Client: What chemical problem does this site pose?

Consultant: The target, a bacterial cyclic nucleotide-binding domain-containing protein, presents a helical surface where hydrophobic side chains lie among amides and charges of both signs. A binder has to cover the oily part while giving the polar groups partners to replace the water they lose.

Client: Here is the target sequence: MPQPLSRVRSSATIILGNAGDRSLARHPELAVLAIEAIASWSNVESFMLNLFIQLMGGNDSMAASVYLALEAQSAKNAAIKTAAEIALKGREQELRVLYAILSIIKTNEKERNKLAHWTWGDSPDIPDALLLVNPRTVIHELDRSDIYVYRAPDFQTLIHANDRLCGYGLKFNFVLRDHVANRDDRLLAELSSEPEIQQRLAQQKQSGESDP

And this is the starting minibinder, 94 residues long: MSDDEIIDEAAREVIRRMREIAYEVLEEVGFLSERFLALLNKVYDRHESLLEDARRNPDISPEEVIRDLEKLERDLREEAEREKFIELARRRGR

The predicted pose of the binder on its target:
């Protein structure tokens, strides 16, 4: 996870990108990794579409058209959640694993949105990094605890997180399909044993009684 | 072993191999395309239909059902190989 600037070098000179002299252009190797991290999210989106189609059943083209008409990610997540609550009625453990996956999707989507929408910067005092800052912070007094330092491993971590999420999506697809065709209960158990999934399942139990 | 048991065992093996094909594509290509995912789910739908037809019509031979099940796997394998070939060509173009 990228560190706040206040923890890395609190007195660093901050340069925010502008036309013709942009921070990304000064760091082409990091810029490529940043774009790759943004692009890796598209693979997750393909699994989300597929998941919705499988949960809806019946007319795949109609389900896909309805899903793709939704613009906001939160609407897409809600559509999947609502479809799952109907399709997986009586299959409570599968539904809990799906909620865990949707929670990871929300986390990874928020990280992608920072890369896509926040303001890039850099510092001559930290030559191996890019800075990422909330646009609202640029309007007012900059708080160095709200500016984040991204090095190559930070971008690679995001790419790997989306790759893992796609693996969870594929395995969950088989959990859904193998119930009908040829059940293999080990797949659900394996997916439930993933550390990221287990953490989300534990959070549901601790807070799920009050969180709709 | 009854005809239904022979068919069910073959059906399980075909499903297992189709899962392996999908994991292989994900590992080697890094993602599953919308085209591949659509085919994967289509072959699952047809797998279910073949089993249901076999249960309703005891005159269908186990060999015929197994041949049709294995064709689904071949169709998925063909698509998998196409997508791996495209990715390999992309890497060589670097």
């Amino acid at each position: 996870m990228p560190q706040p600037l206040s923890r890395v070098r609190s007195s660093a000179t901050i340069i925010l990108g502008n036309a013709g002299d942009r921070s990304l252009a000064r760091h082409p190797e990091l810029a490529v990794l940043a774009i790759e991290a943004i692009a890796s999210w598209s693979n997750v989106e393909s699994f989300m579409l597929n998941l919705f189609i499988q949960l809806m059943g019946g007319n795949d083209s109609m389900a896909a058209s309805v899903y793709l008409a939704l613009e906001a990610q939160s609407a897409k997540n809600a559509a999947i959640k609502t479809a799952a609550e109907i399709a997986l009625k009586g299959r409570e453990q599968e539904l809990r694993v799906l909620y865990a996956i949707l929670s990871i999707i929300k986390t990874n989507e928020k990280e992608r949105n920072k890369l896509a929408h926040w303001t890039w910067g850099d510092s001559p005092d930290i030559p191996d990094a890019l800075l990422l800052v909330n646009p609202r912070t640029v309007i007012h007094e900059l708080d160095r605890s709200d500016i984040y330092v991204y090095r190559a491993p930070d971008f690679q971590t995001l790419i790997h997180a989306n790759d893992r999420l796609c693996g969870y999506g594929l395995k969950f697809n088989f959990v859904l399909r193998d119930h009908v065709a040829n059940r293999d209960d080990r797949l659900l158990a394996e997916l439930s044993s993933e550390p990221e999934i287990q953490q989300r399942l534990a959070q549901q139990k601790q807070s799920g009684e009050s969180d709709p | 072993m009854s005809d239904d048991e022979i068919i069910d065992e073959a059906a399980r093996e075909v499903i297992r191999r189709m899962r392996e094909i999908a994991y292989e594509v994900l590992e080697e290509v890094g993602f599953l395309s919308e085209r591949f995912l659509a085919l994967l789910n289509k072959v699952y739908d047809r797998h279910e239909s073949l089993l249901e037809d076999a249960r309703r019509n005891p005159d269908i031979s186990p060999e015929e059902v197994i041949r049709d099940l294995e064709k689904l796997e071949r169709d998925l394998r063909e698509e998998a190989e196409r997508e791996k070939f495209i990715e390999l060509a992309r890497r060589r173009g670097r």

How do they meet?

Consultant: The binder uses its first two helices and the loop between them. Every structure here is computed rather than measured, and so is every outcome, which comes from comparing predicted interfaces. Each mutant is judged against the incumbent, the best design so far.

Client: What happens with R to H at binder position 12, plus N to Y at position 41?

Consultant: That mutant is expected to be a much weaker binder. Binder R12, in helix 1, rests against target N182, while N41, in helix 2, hydrogen-bonds to target N50 and touches Q54. Tyrosine may be too bulky there, but the mutant cannot be placed reliably, and neither swap can be singled out.

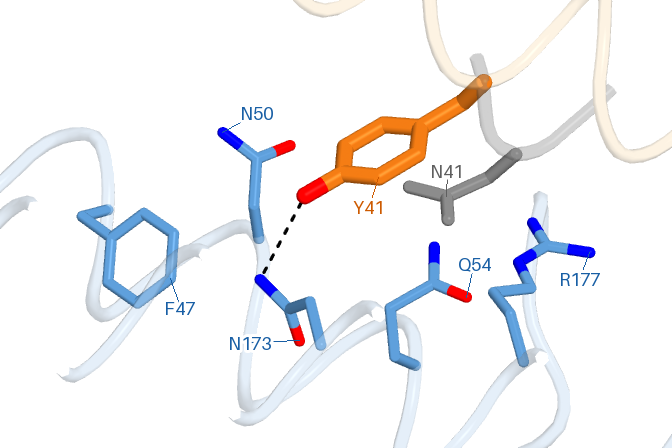
N to Y at position 41 near target N50, Q54 and R177, with the old side chain gray, the new one orange and target residues blue. In every panel, a dashed line is a polar contact in that particular model; the description keeps to bonds found in a majority of the models.

Client: And R to I at position 19, with L to I at position 51?

Consultant: The pair is predicted to destabilize the complex greatly. Binder R19, in helix 1, lies against target F174 and L187 and forms salt bridges with D178 and D184. Binder L51, in helix 2, only grazes target A181. No dependable arrangement emerges, though losing the positive charge is a plausible cause.

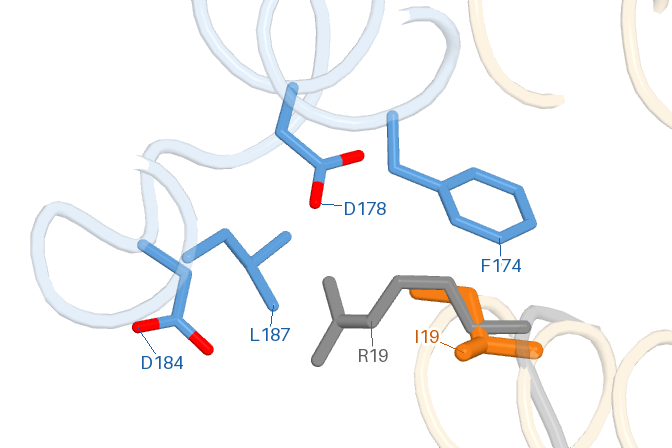
R to I at position 19, overlaid on the earlier pose, with target F174, D178, D184 and L187.

Client: How about Y to I at position 23 and Y to D at position 44?

Consultant: A weaker binder is expected. In helix 1, binder I23 keeps tyrosine's contact with target F174 but loses L170. In helix 2, D44 still touches target R177 and gains a salt bridge with R183, but gives up F174 and a hydrogen bond to D178. The new charge pair probably cannot repay the lost aromatic packing.

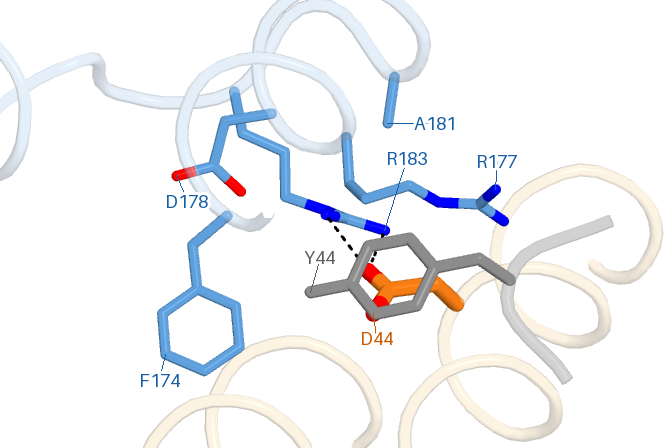
Y to D at position 44, with target F174, R177, D178 and R183.

Client: Take N to D at position 41 together with E to D at position 48.

Consultant: These helix 2 swaps are predicted to destabilize the complex severely. Binder D41 keeps the hydrogen bond to target N50 and pairs with R177, while D48 trades contact with target V180 for a salt bridge to R183. Those contacts hardly explain the drop, although helix 1 loses its links to target N182 and D184.

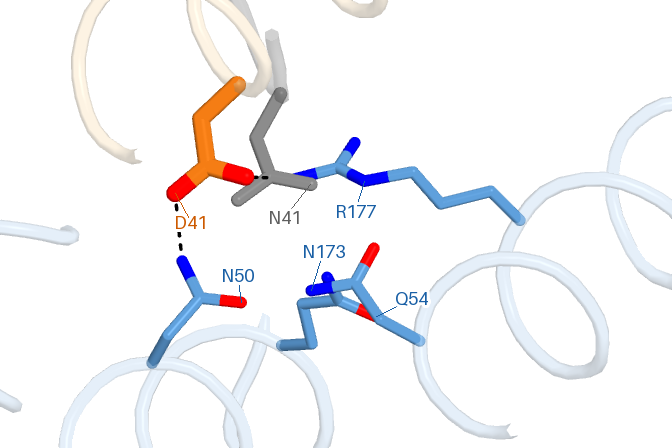
N to D at position 41, among target N50, Q54, N173 and R177.

Client: What of N to Q at position 41 alone?

Consultant: It is expected to be a far weaker binder, with no trustworthy placement on the target. Glutamine keeps the amide but adds a methylene, which suggests that bonding to target N50 depends on reach.

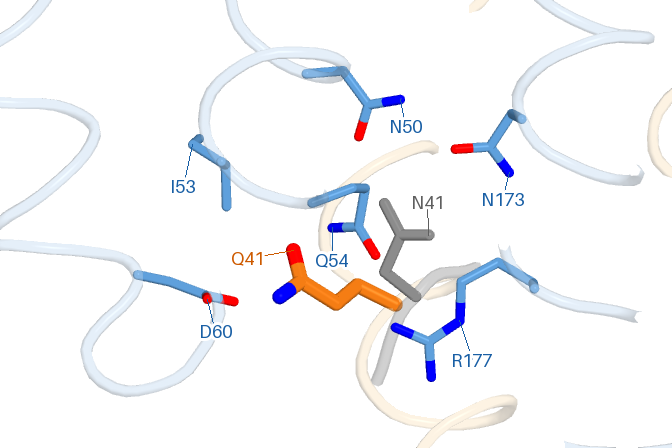
N to Q at position 41, overlaid on the earlier pose, near target N50, Q54 and R177.

Client: And L to R at position 37?

Consultant: This swap is predicted to destabilize the complex strongly. Binder L37, in helix 2, sits against target F47 and N50, and arginine retains only N50. Binder L32 also comes off target F47, so the likely cost is uncovering an aromatic ring that favors nonpolar company.

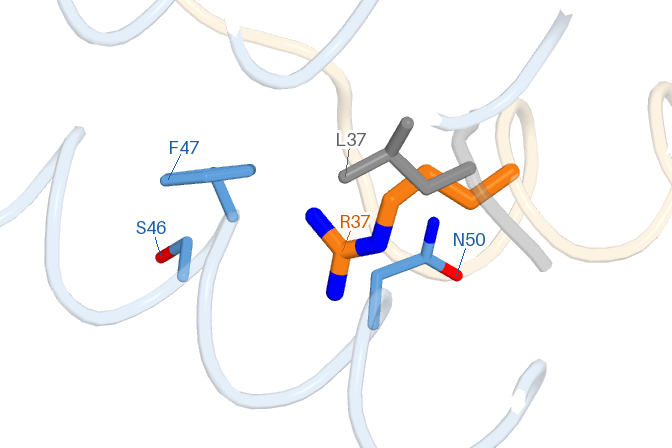
L to R at position 37, beside target S46, F47 and N50.

Client: What about R to K at position 19 with Y to F at position 23?

Consultant: This mutant is expected to be a stronger binder, and it becomes the incumbent. Binder K19 keeps target F174 and the D178 salt bridge, giving up D184 and L187. Binder F23 adds target K171 and L187 to L170 and F174. Shedding the hydroxyl may let the ring settle better, but this comparison cannot divide the credit.

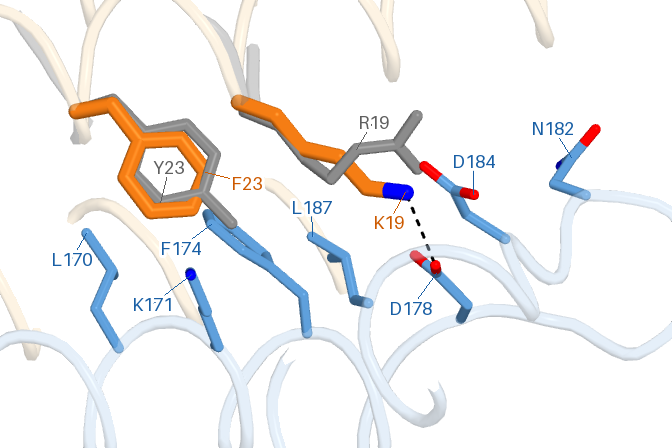
R to K at position 19 and Y to F at position 23, with target L170, K171, F174 and D178.

Client: Suppose we make A to R at position 22 and F to Y at position 23.

Consultant: A much weaker binder is expected, and its position is uncertain. Binder A22, in helix 1, tucks against target L170 and F174, next to F23. Since the starting design accommodates Y23, suspicion falls on the large, charged arginine.

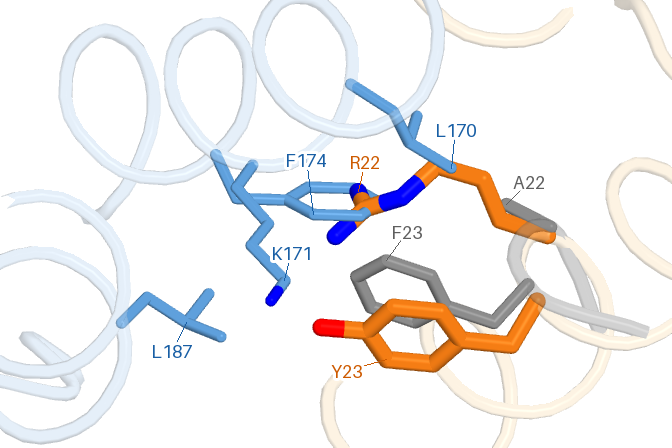
A to R at position 22 and F to Y at position 23, overlaid on the earlier pose, with target L170 and F174.

Client: How does K to V at position 19 fare?

Consultant: It is predicted to destabilize the complex greatly, leaving no reliable docking. Lysine lays its hydrocarbon stem on target F174 and offers its charge to D178. Short, neutral valine presumably cannot do both jobs.

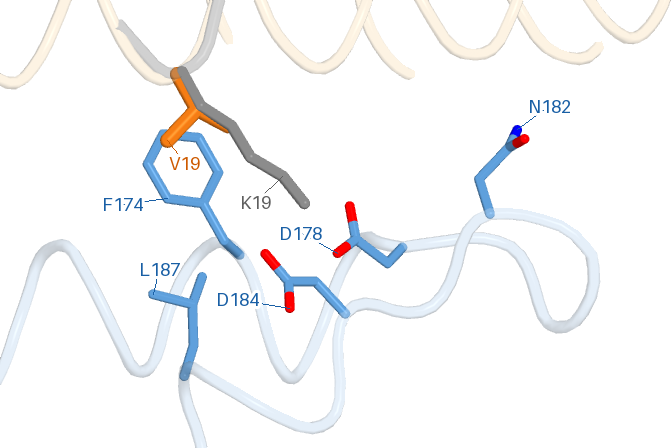
K to V at position 19, overlaid on the earlier pose, near target F174 and D178.

Client: And L to I at position 40?

Consultant: That is predicted to stabilize the complex, so I40 joins K19 and F23 in the incumbent. In helix 2, L40 presses on target F174, whereas isoleucine only brushes L170, N173 and F174. Elsewhere, binder R12 gains hydrogen bonds to target N182 and the A181 backbone, and binder Y44 settles against target D178. The benefit may be indirect, with the new shape letting other residues seat better.

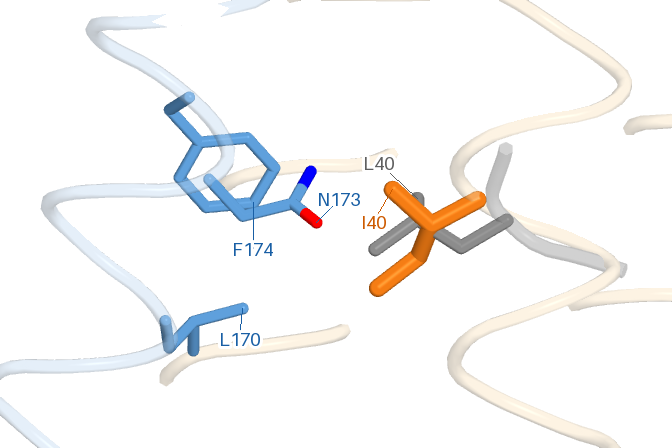
L to I at position 40, facing target L170, N173 and F174.

Client: What does F to K at position 23 do?

Consultant: The result is expected to be a far weaker binder. Phenylalanine covers target L170, K171 and F174, but lysine finds no lasting partner. The binder shifts and its R12 loses those hydrogen bonds, suggesting that the ring anchors helix 1.

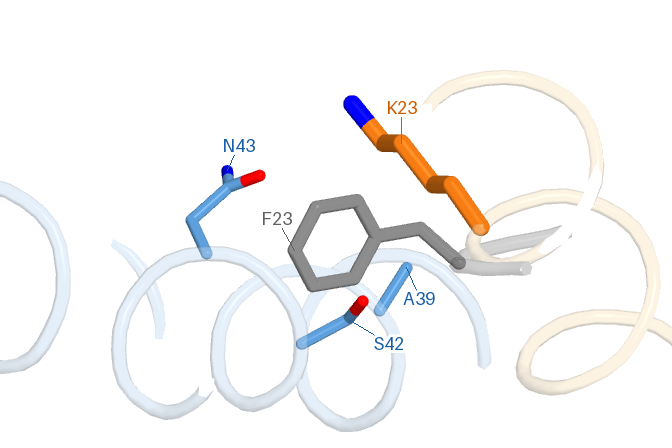
F to K at position 23, with the old binder overlaid on the new pose, near target A39, S42 and N43.

Client: Consider A to I at position 22.

Consultant: It is predicted to destabilize the complex sharply, and no convincing placement results. Alanine fits against target L170. Isoleucine is hydrophobic too, so the trouble is probably lack of room.

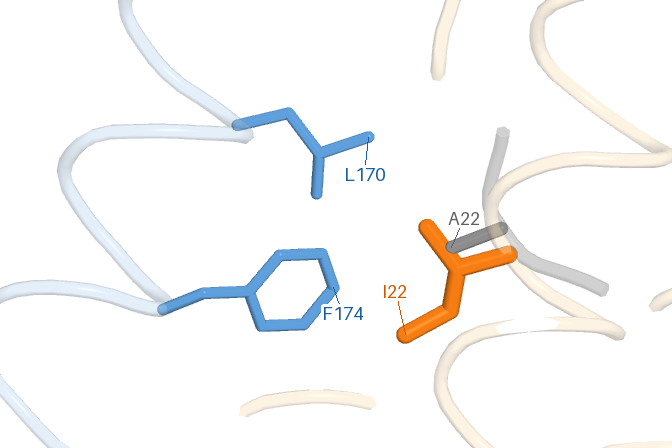
A to I at position 22, overlaid on the earlier pose, with target L170 and F174.

Client: And A to G at position 22, with F to E at position 31?

Consultant: This mutant is expected to be a much weaker binder. Binder A22 touches target L170, and F31, in the loop, touches target N43. Neither replacement holds a contact, the binder moves, and its E34 leaves target S46. Glycine may loosen the helix and glutamate may remove useful packing, but their effects are not separated.

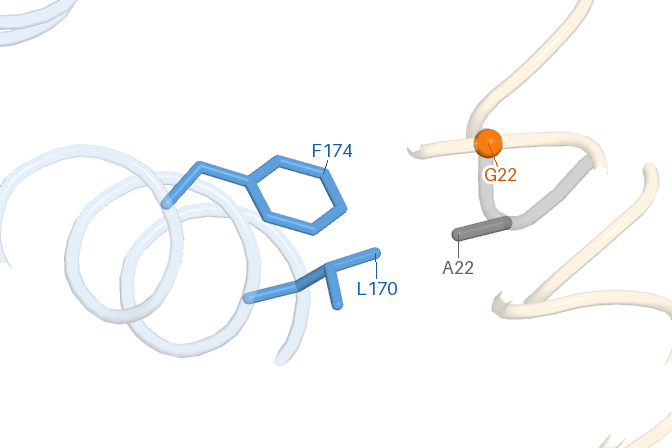
A to G at position 22, beside target L170 and F174.

Client: What about N to Q at position 41 on the present incumbent?

Consultant: Here too it is predicted to destabilize the complex greatly. Binder N41 now hydrogen-bonds to target N50, N173 and R177, and glutamine keeps only R177. The binder shifts, pulling its A22 off target L170. The longer amide apparently cannot fit the same network.

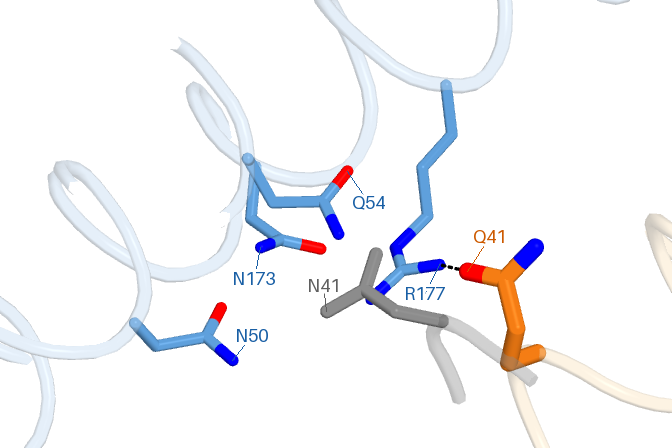
N to Q at position 41, among target N50, Q54, N173 and R177.

Client: And K to R at position 19?

Consultant: The reversal is expected to give a weaker binder. Arginine keeps target F174 and D178 and adds L187, but binder R12 loses its hydrogen bond to target N182. Perhaps the broader guanidinium group disturbs its surroundings; an added contact need not help.

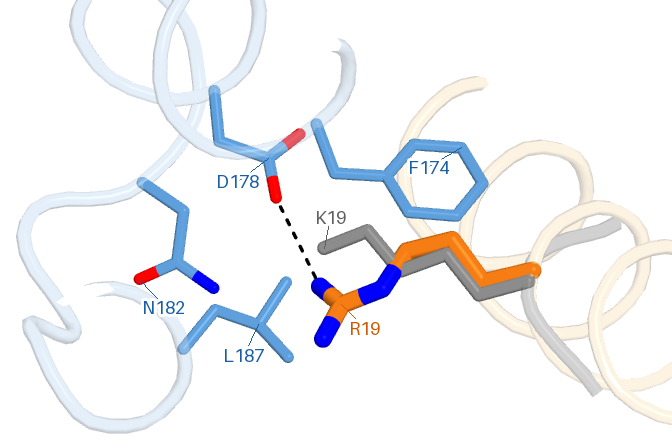
K to R at position 19, with target F174, D178, N182 and L187.

Client: How about D to R at position 45?

Consultant: That is predicted to destabilize the complex. Binder D45, in helix 2, pairs with target R177 while sitting near the like charge of target D60. Arginine reverses both relationships, and binder N41 loses its hydrogen bond to target R177. Of the two partners, R177 seems the more valuable.

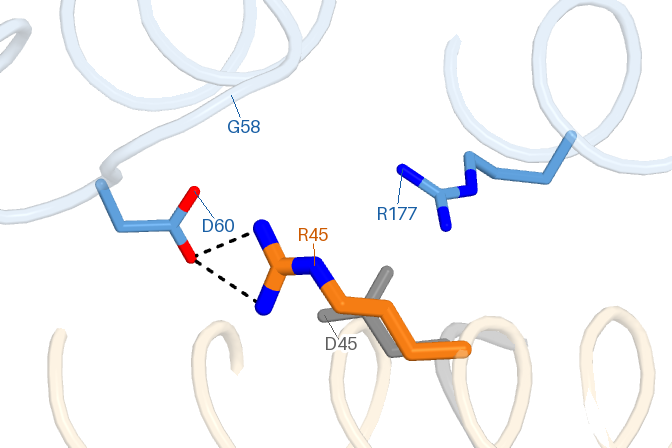
D to R at position 45, near target G58, D60 and R177.

Client: What comes of L to V at position 32 plus I to W at position 40?

Consultant: A far weaker binder is expected. In the loop, binder V32 scarcely reaches target L170, which leucine covers. Binder W40 leans on target F174 and R177, but the binder's R12 and E34 lose hydrogen bonds. Tryptophan may wedge the surfaces apart, though valine could share the blame.

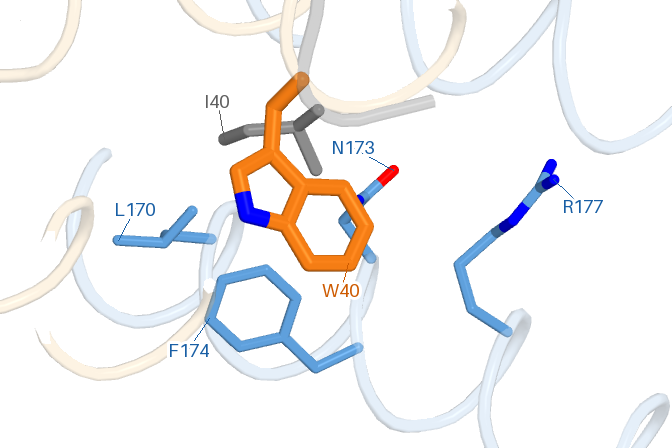
I to W at position 40, with target L170, N173, F174 and R177.

Client: And Y to K at position 44?

Consultant: It is predicted to destabilize the complex severely, with no credible bound arrangement. Tyrosine lies across target F174, R177 and D178 and hydrogen-bonds to D178. Lysine lacks the ring, and target R177 may repel it.

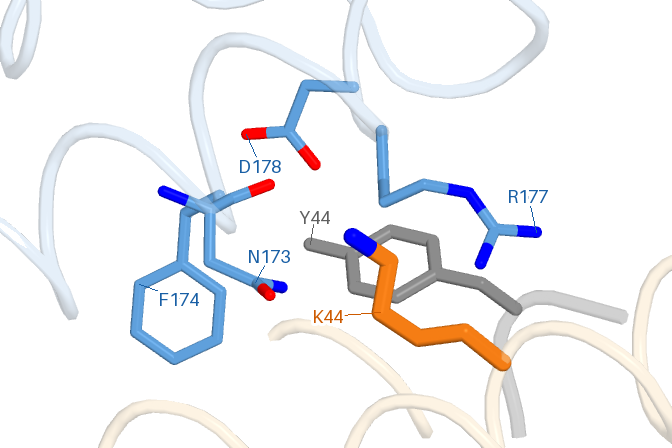
Y to K at position 44, overlaid on the earlier pose, near target F174, R177 and D178.

Client: Which design comes out best overall?

Consultant: The one carrying R to K at position 19, Y to F at position 23 and L to I at position 40. It is expected to be a much stronger binder than the start, and its interface is confidently predicted.

Its sequence is: MSDDEIIDEAAREVIRRMKEIAFEVLEEVGFLSERFLALINKVYDRHESLLEDARRNPDISPEEVIRDLEKLERDLREEAEREKFIELARRRGR

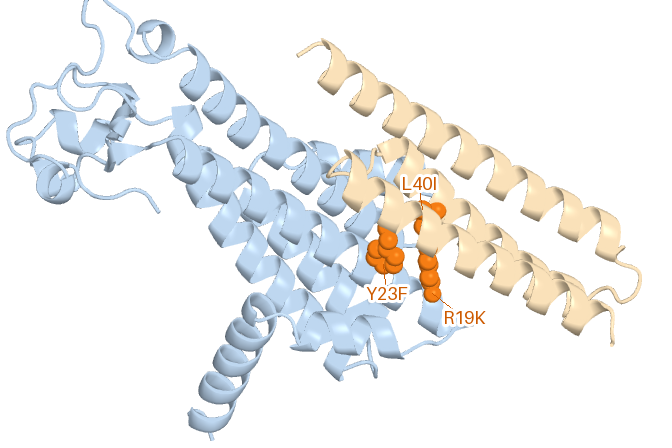
The whole final complex, with the target pale blue, the binder pale orange and side chains that differ from the start as orange spheres.

Client: So what does this target want from a binder?

Consultant: The predictions favor closely fitted nonpolar cover over target L170, F174 and F47. On the binder, that means small alanine at 22, phenylalanine at 23, leucine at 37 and isoleucine at 40, supported by L26, F31 and L32.

Around that patch, they favor polar groups of specific reach: binder K19 and Y44 each spanning target F174 and D178, binder N41 linking target N50, N173 and R177, and binder D45 facing target R177. Binder R12 and E34 add outlying hydrogen bonds.

They disfavor positive charge at binder positions 23, 37 and 45, extra bulk at 22, short hydrophobic residues at 19, losing the ring at 44, and lengthening the amide at 41.